The starting design is a 121-residue nanobody set against the loops and a helix of the U-box domain of Arabidopsis thaliana putative U-box domain-containing protein 53.

Starting design: EVQLVESGGGLVQPGGSLTLSCAASGFTFDIFRMAWYRQAPGKKRELVAGITGSGRTEYMDSVKGRFTISRDNAKNSVYLQMNSLRAEDTAVYYCARVFGTLATGKLTIHWGQGTLVTVSS

Target: QPPSHFFCPLLKDVMKEPCIAADGYTYDRRAIEEWMENHRTSPVTNSPLQNVNLLPNHTLYAAIVEWRNRNQ

Modelled complex:
């Protein structure tokens, strides 16, 4: 049972490449990139995104990989 | 562009079975939620079954135990196995890619063309 914060809000699935968006929330990179092609709002808050930059969430990525290795 | 092509619909007797297939192209299939919806005449389109990229499933109550959704990420395909069919299952069935969150009310659904399932004696 993966922790709920491992789930991408846009995919409802455990993230493969977690990235932090301008709203401070983390999404799978490919999902948030596709979202931002047609939207400039946060998928979580519906507030405007100040920019389209994405920052890899290395700490969450490491936690997800550790969880997967323990539960295979 | 997202393309979804359904097949497998037809006429079947009550108690019978059908398998619907959906071939997907034009997007990164393996991460996206896919779903089957259906629409009977005069009714709103409703979710029948959904499946995440990793294979987690959900079903509407009236089809639980009778229908099974599955996916094959290597073939970019989604399937709906329908068993113990009833007259009320008669509808046009649509393959869909579901993207977005209910929290903001921002769901984008890409639809296929639909395939007709008729359950009649």
């Amino acid at each position: 049972q993966p922790p709920s914060h491992f789930f991408c809000p846009l995919l409802k699935d455990v993230m493969k490449e977690p990235c932090i968006a301008a709203d401070g929330y983390t999404y799978d990179r490919r999902a948030i990139e596709e979202w931002m092609e047609n939207h400039r709002t946060s998928p979580v808050t519906n507030s405007p995104l100040q920019n389209v930059n994405l920052l890899p969430n290395h700490t969450l990525y490491a936690a997800i990989v550790e969880w997967r290795n323990r539960n295979q | 562009e997202v393309q979804l092509v359904e097949s497998g619909g037809g006429l079947v007797q009550p108690g019978g079975s059908l398998t619907l297939s959906c071939a997907a192209s034009g997007f990164t299939f393996d991460i996206f939620r896919m779903a089957w919806y259906r629409q009977a005449p005069g009714k709103k389109r409703e979710l029948v079954a959904g499946i995440t990229g990793s294979g987690r499933t959900e079903y509407m109550d009236s089809v639980k135990g009778r229908f099974t959704i599955s996916r094959d990420n290597a073939k970019n395909s989604v399937y709906l196995q329908m068993n113990s069919l009833r007259a009320e299952d008669t509808a046009v069935y649509y393959c869909a890619r579901v993207f977005g969150t209910l929290a903001t009310g921002k769901l984008t659904i890409h639809w296929g063309q639909g395939t007709l399932v008729t359950v009649s004696s």

Every structure and outcome here is computed, not measured. Numbering runs sequentially along each chain, following no antibody scheme.

The binder's CDR1 lies across target Leu11, Arg30 and Glu34, while CDR2 gathers around target Asp13. In CDR3, Arg97 forms a salt bridge with target Glu34, and Phe99 rests against target Leu10, Ala31, Glu34 and Trp35. Each candidate makes one swap in the reference, the best design so far.

## Isoleucine at 99

Does p.Phe99Ile leave affinity unchanged? No, predicted affinity rises, and this becomes the reference. Isoleucine keeps the contacts with target Leu10 and Trp35 but gives up Ala31 and Glu34. CDR1 takes those over: Ile31 meets Ala31, and Thr28 hydrogen-bonds to Glu34. The smaller side chain may make room for this, although binder Thr28 leaves target Arg30 and binder Asp30 loses target Lys16.

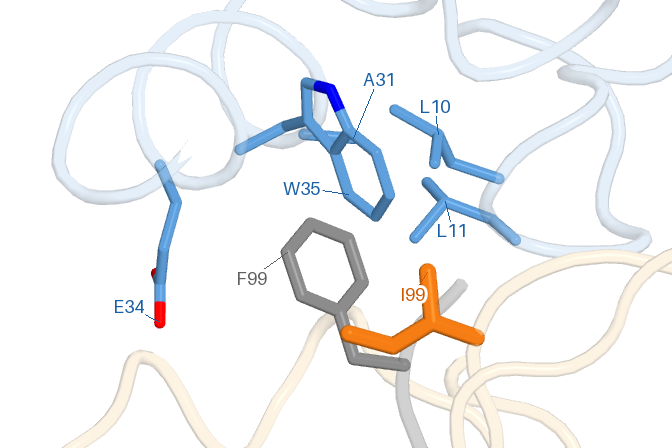
The p.Phe99Ile swap, old side chain gray and new orange, with target Leu10, Leu11, Ala31, Glu34 and Trp35 in blue. These views use one predicted model apiece and draw its polar contacts as dashes; the description keeps to bonds found in a majority of the models.

## Alanine at 101

Is binding better after p.Thr101Ala? It is predicted to be about the same, so the reference stays. In the reference, this CDR3 threonine leans on target Lys12. Alanine instead touches target Val44 and makes a backbone hydrogen bond with Pro9, while binder Leu102 picks up Lys12, apparently an even trade.

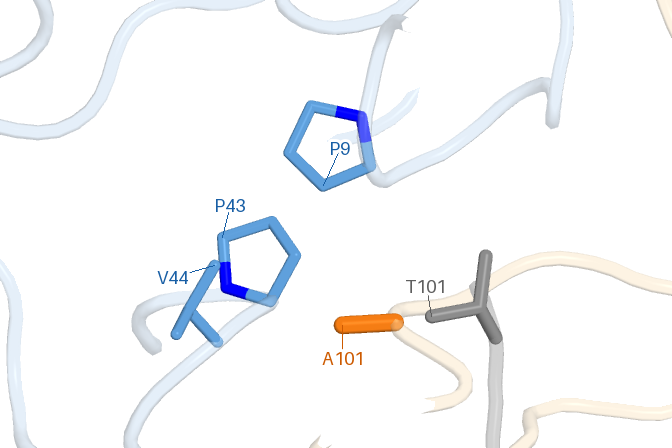
The p.Thr101Ala swap, with the old binder laid onto the new pose, near target Pro9, Pro43 and Val44.

## Glutamate at 30

Is p.Asp30Glu likely to hurt the interaction? No, it is expected to help, and it is carried forward. Either acid at this CDR1 position forms a salt bridge with target Arg30. Glutamate's extra methylene may let the charges meet more comfortably, though the contacts themselves show no difference.

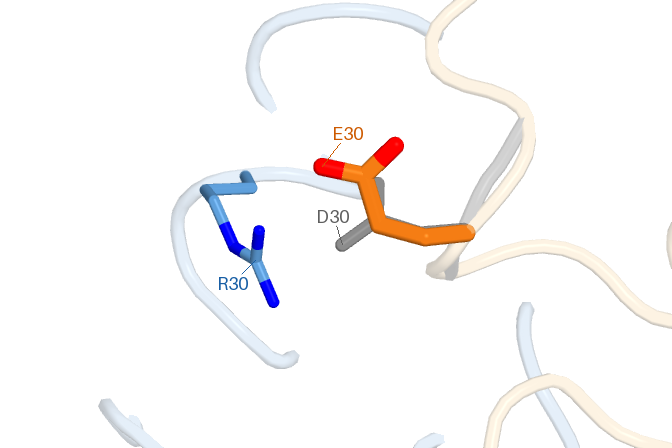
The p.Asp30Glu swap beside target Arg30.

## Asparagine at 56

Would you call p.Arg56Asn beneficial, detrimental or neutral? Neutral, by prediction, and the reference keeps arginine. From CDR2, arginine forms a salt bridge with target Asp13 and a hydrogen bond to the Lys12 backbone. Asparagine only grazes Asp13, and binder Thr52 stops packing against both residues. The contacts do not explain why these losses cost so little.

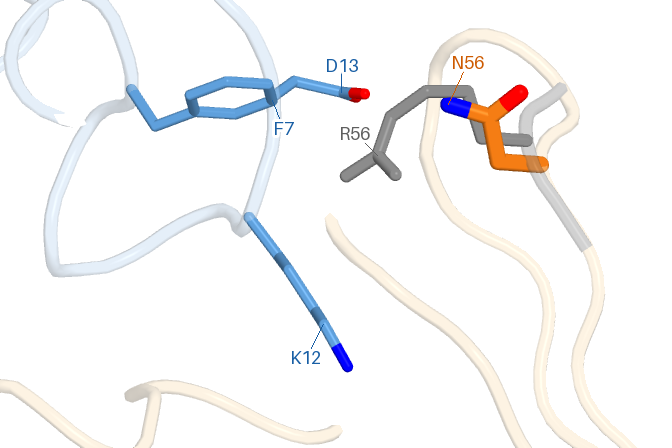
The p.Arg56Asn swap with target Phe7, Lys12 and Asp13.

## Isoleucine at 100

Does affinity survive p.Gly100Ile intact? No, predicted affinity drops sharply. This CDR3 glycine just brushes target Pro9 and Leu10, and with isoleucine the complex cannot be modelled reliably. The loop may need glycine's small size or its freedom to adopt unusual backbone angles.

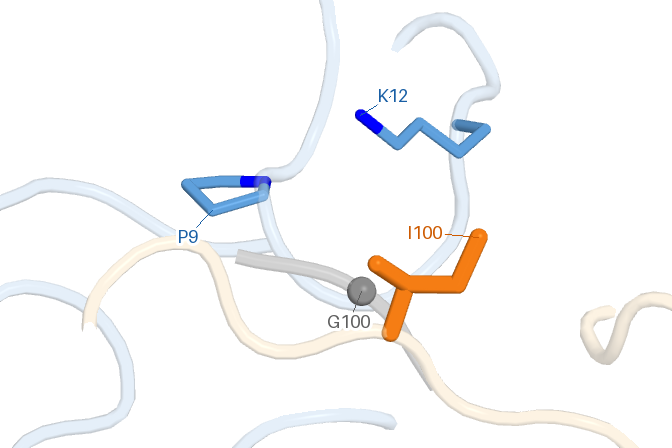
The p.Gly100Ile swap with target Pro9 and Lys12.

## Tyrosine at 52

Is binding better after p.Thr52Tyr, or not? Probably worse, though the prediction leaves some doubt. Threonine in CDR2 sits against target Lys12 and Asp13 and hydrogen-bonds to the latter. Tyrosine keeps only Lys12, which binder Arg33 no longer touches. Binder Lys106 gains target Trp35, but the ring may be too bulky to engage Asp13.

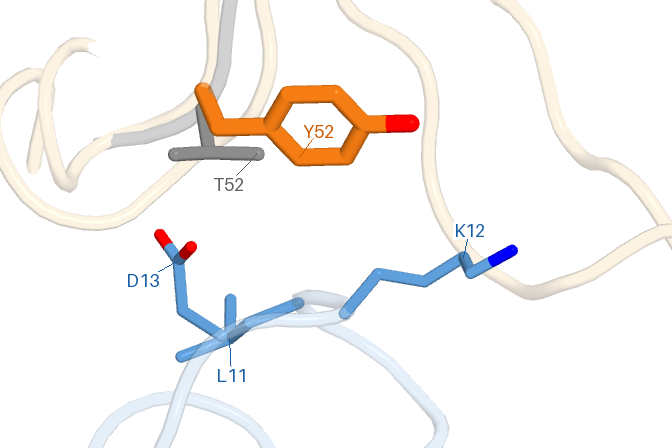
The p.Thr52Tyr swap near target Leu11, Lys12 and Asp13.

## Proline at 102

Should we expect p.Leu102Pro to harm the interaction? No, it is predicted to help slightly, and proline joins the reference. Neither residue makes a consistent contact with the target, so the contacts offer no explanation. Proline restricts the backbone and might steady CDR3 in a useful shape.

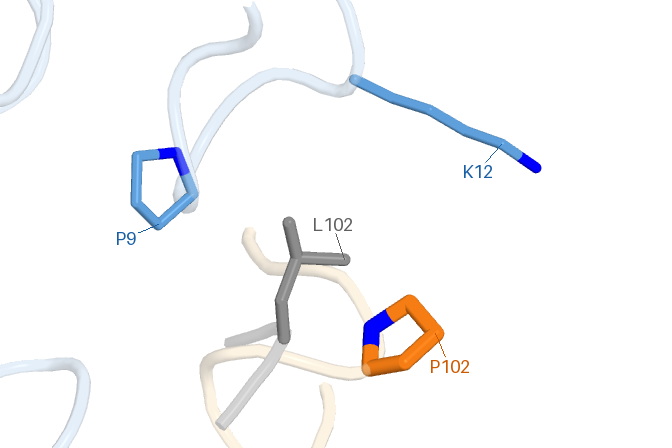
The p.Leu102Pro swap with target Pro9 and Lys12.

## Serine at 52

Which is p.Thr52Ser: beneficial, detrimental or neutral? Detrimental, as computed. Serine retains threonine's hydrogen bond and packing with target Asp13. However, binder Gly53 loses its backbone bond to Asp13 and binder Arg33 leaves target Lys12, even as CDR3 gains contacts. Threonine's methyl group may help position its neighbours, so a hydroxyl alone seems insufficient.

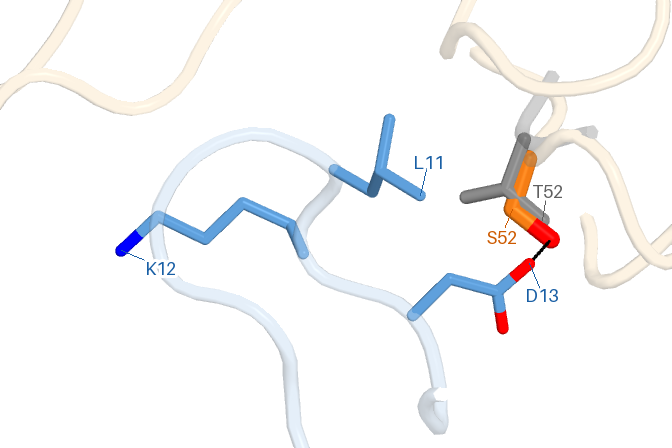
The p.Thr52Ser swap near target Leu11, Lys12 and Asp13.

## Asparagine at 101

Does p.Thr101Asn preserve affinity? No, modelled affinity falls. In the current reference, threonine nestles against target Pro9 and Lys12 and bonds to the Pro9 backbone through both its own backbone and its hydroxyl. Asparagine keeps only the backbone bond, and binder Thr104 loses target Pro9 and Pro43. Since alanine is tolerated in an earlier reference, asparagine's size or shape may matter more than the missing hydroxyl.

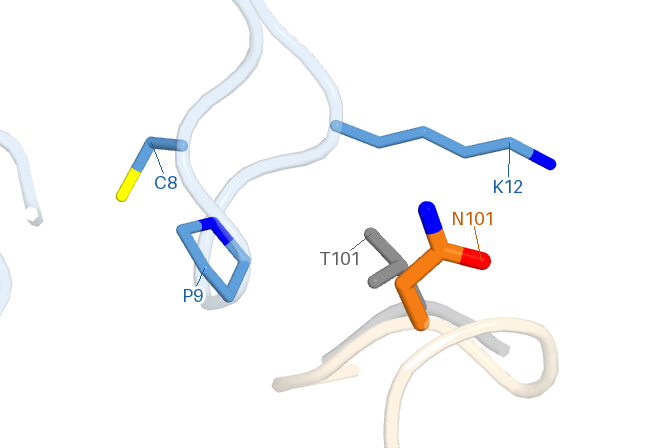
The p.Thr101Asn swap with target Cys8, Pro9 and Lys12.

## Tyrosine at 56

Does binding improve with p.Arg56Tyr? No, it is predicted to be far worse. Tyrosine gives up arginine's bonds to target Lys12 and Asp13, but so does the tolerated asparagine. Here binder Thr52 and Gly53 also lose their hydrogen bonds to Asp13, suggesting that the rigid ring disturbs the wider CDR2 grip.

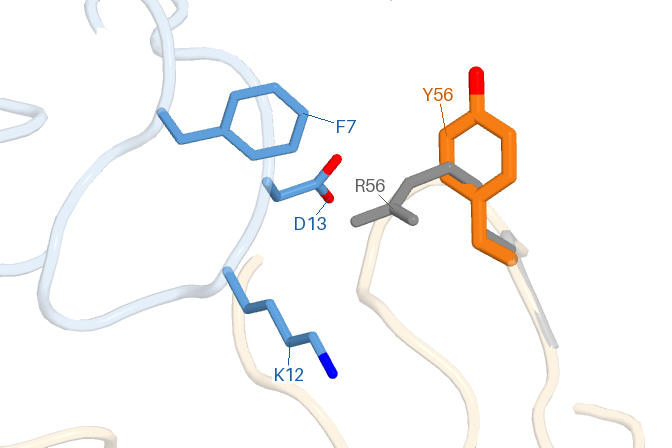
The p.Arg56Tyr swap with target Phe7, Lys12 and Asp13.

## Tyrosine at 28

Can you tell whether p.Thr28Tyr is likely to hurt? It is predicted to hurt badly. Threonine in CDR1 holds target Glu34 through backbone and side-chain hydrogen bonds. Tyrosine instead bonds to and lies against target Arg30, while binder Glu30 switches its salt bridge from Arg30 to target Lys16. The long aromatic side chain seems to pull CDR1 out of its favourable arrangement.

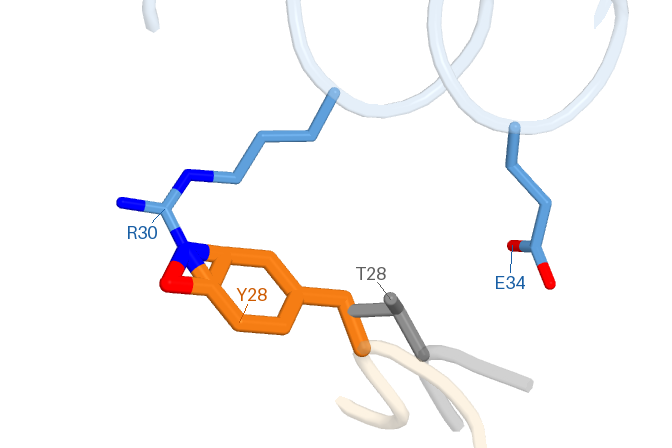
The p.Thr28Tyr swap beside target Arg30 and Glu34.

## Valine at 32

Is p.Phe32Val helpful, harmful or neutral? Very harmful, by prediction. The CDR1 phenylalanine spans target Leu11 and Glu34, which valine scarcely reaches. Binder Thr28 also loses its side-chain bond to Glu34, and binder Ile31 leaves target Ala31. The ring probably fills a space that supports the surrounding contacts.

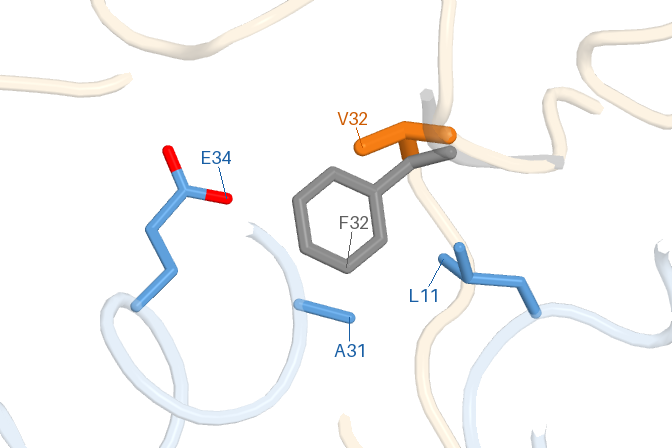
The p.Phe32Val swap with target Leu11, Ala31 and Glu34.

## Methionine at 99

Is affinity intact after p.Ile99Met? No, computed affinity falls steeply. Methionine keeps isoleucine's contact with target Leu10 but loses Trp35, and binder Thr28 loses its hydrogen bonds to target Glu34. Both side chains are hydrophobic, so isoleucine's compact, branched shape is the likelier advantage.

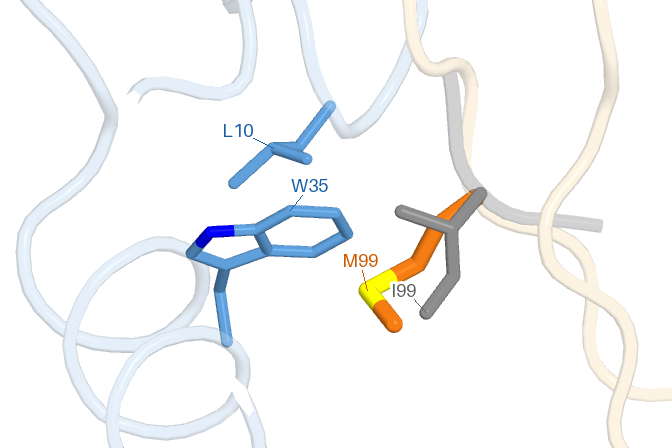
The p.Ile99Met swap beside target Leu10 and Trp35.

## Serine at 33

Is binding stronger after p.Arg33Ser, or not? It is predicted to be much weaker. This CDR1 arginine lies against target Lys12 despite their shared positive charge. Serine removes the repulsion but hardly reaches the lysine, and binder Thr101 loses its hold on target Pro9. Arginine's packing, and perhaps its support for CDR3, seems to outweigh the charge penalty.

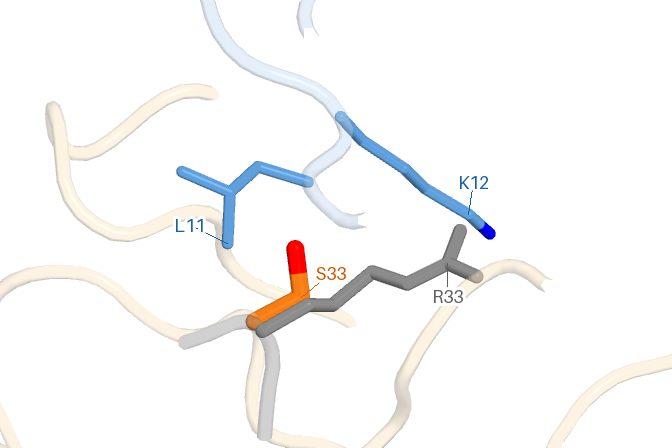
The p.Arg33Ser swap near target Leu11 and Lys12.

## Tryptophan at 99

Would p.Ile99Trp damage the interaction? Yes, severely, according to the prediction. Tryptophan keeps target Leu10 and Trp35 and adds Glu34, but binder Thr28 loses its bonds to Glu34 and binder Ile31 loses target Ala31. As with phenylalanine, a large ring seems to crowd CDR1 away from these helix contacts.

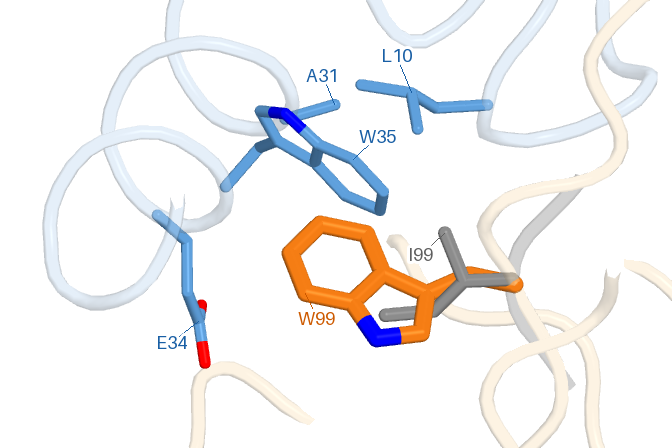
The p.Ile99Trp swap with target Leu10, Ala31, Glu34 and Trp35.

## Asparagine at 28

How would you class p.Thr28Asn: beneficial, detrimental or neutral? The prediction is neutral, so threonine stays. Asparagine reproduces the backbone and side-chain hydrogen bonds to target Glu34, and binder Glu30 adds packing against target Arg30. Either small polar residue appears to serve.

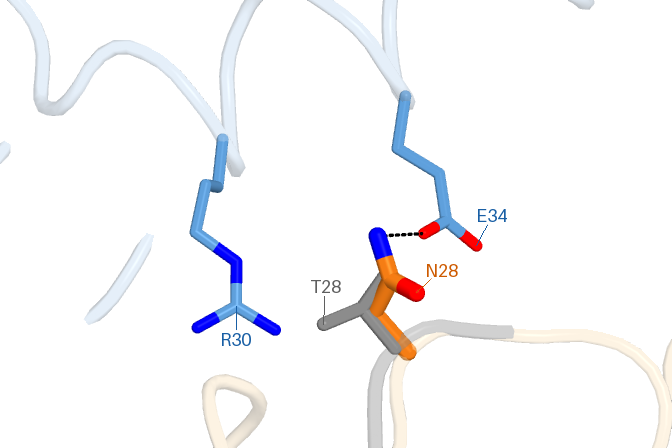
The p.Thr28Asn swap beside target Arg30 and Glu34.

## What the target wants

The best design carries p.Asp30Glu/p.Phe99Ile/p.Leu102Pro. It is predicted to bind far better than the start, with a confidently modelled interface.

Its sequence: EVQLVESGGGLVQPGGSLTLSCAASGFTFEIFRMAWYRQAPGKKRELVAGITGSGRTEYMDSVKGRFTISRDNAKNSVYLQMNSLRAEDTAVYYCARVIGTPATGKLTIHWGQGTLVTVSS

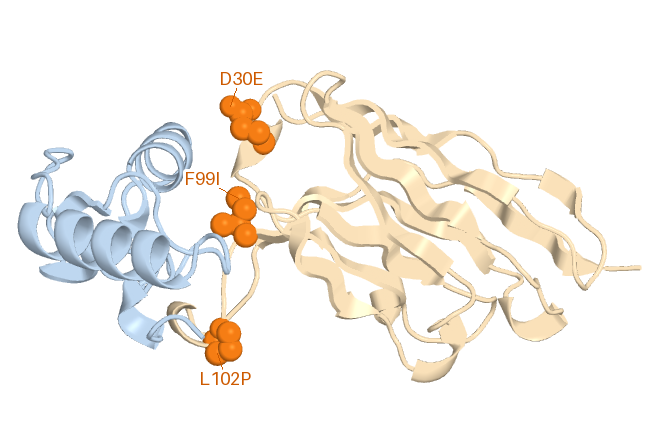
The whole final complex, target pale blue and binder pale orange, with side chains that differ from the start as orange spheres.

Around the target's helix, the predictions favour compact, branched Ile99 on the binder against target Leu10 and Trp35, leaving target Glu34 available to binder Arg97 and a small hydrogen-bonding residue at 28. They prefer glutamate at 30 facing target Arg30, and the ring of Phe32 over target Leu11.

Along the target's Pro9 to Asp13 loop, they favour binder Thr52, Gly53 and Ser54 bonding to Asp13, with arginine or asparagine at 56 and the long Arg33 against target Lys12. In CDR3 they favour glycine at 100, a small residue at 101 and, slightly, proline at 102.

They disfavour tyrosine at 28, 56 and probably 52, aromatics or methionine at 99, added bulk at 100 or 101, and smaller side chains at 32, 33 or 52. Many of these swaps cost a neighbour its contacts, so the side chains predicted to do best are those that fit while letting the surrounding binder residues keep their hold on target Asp13 and Glu34.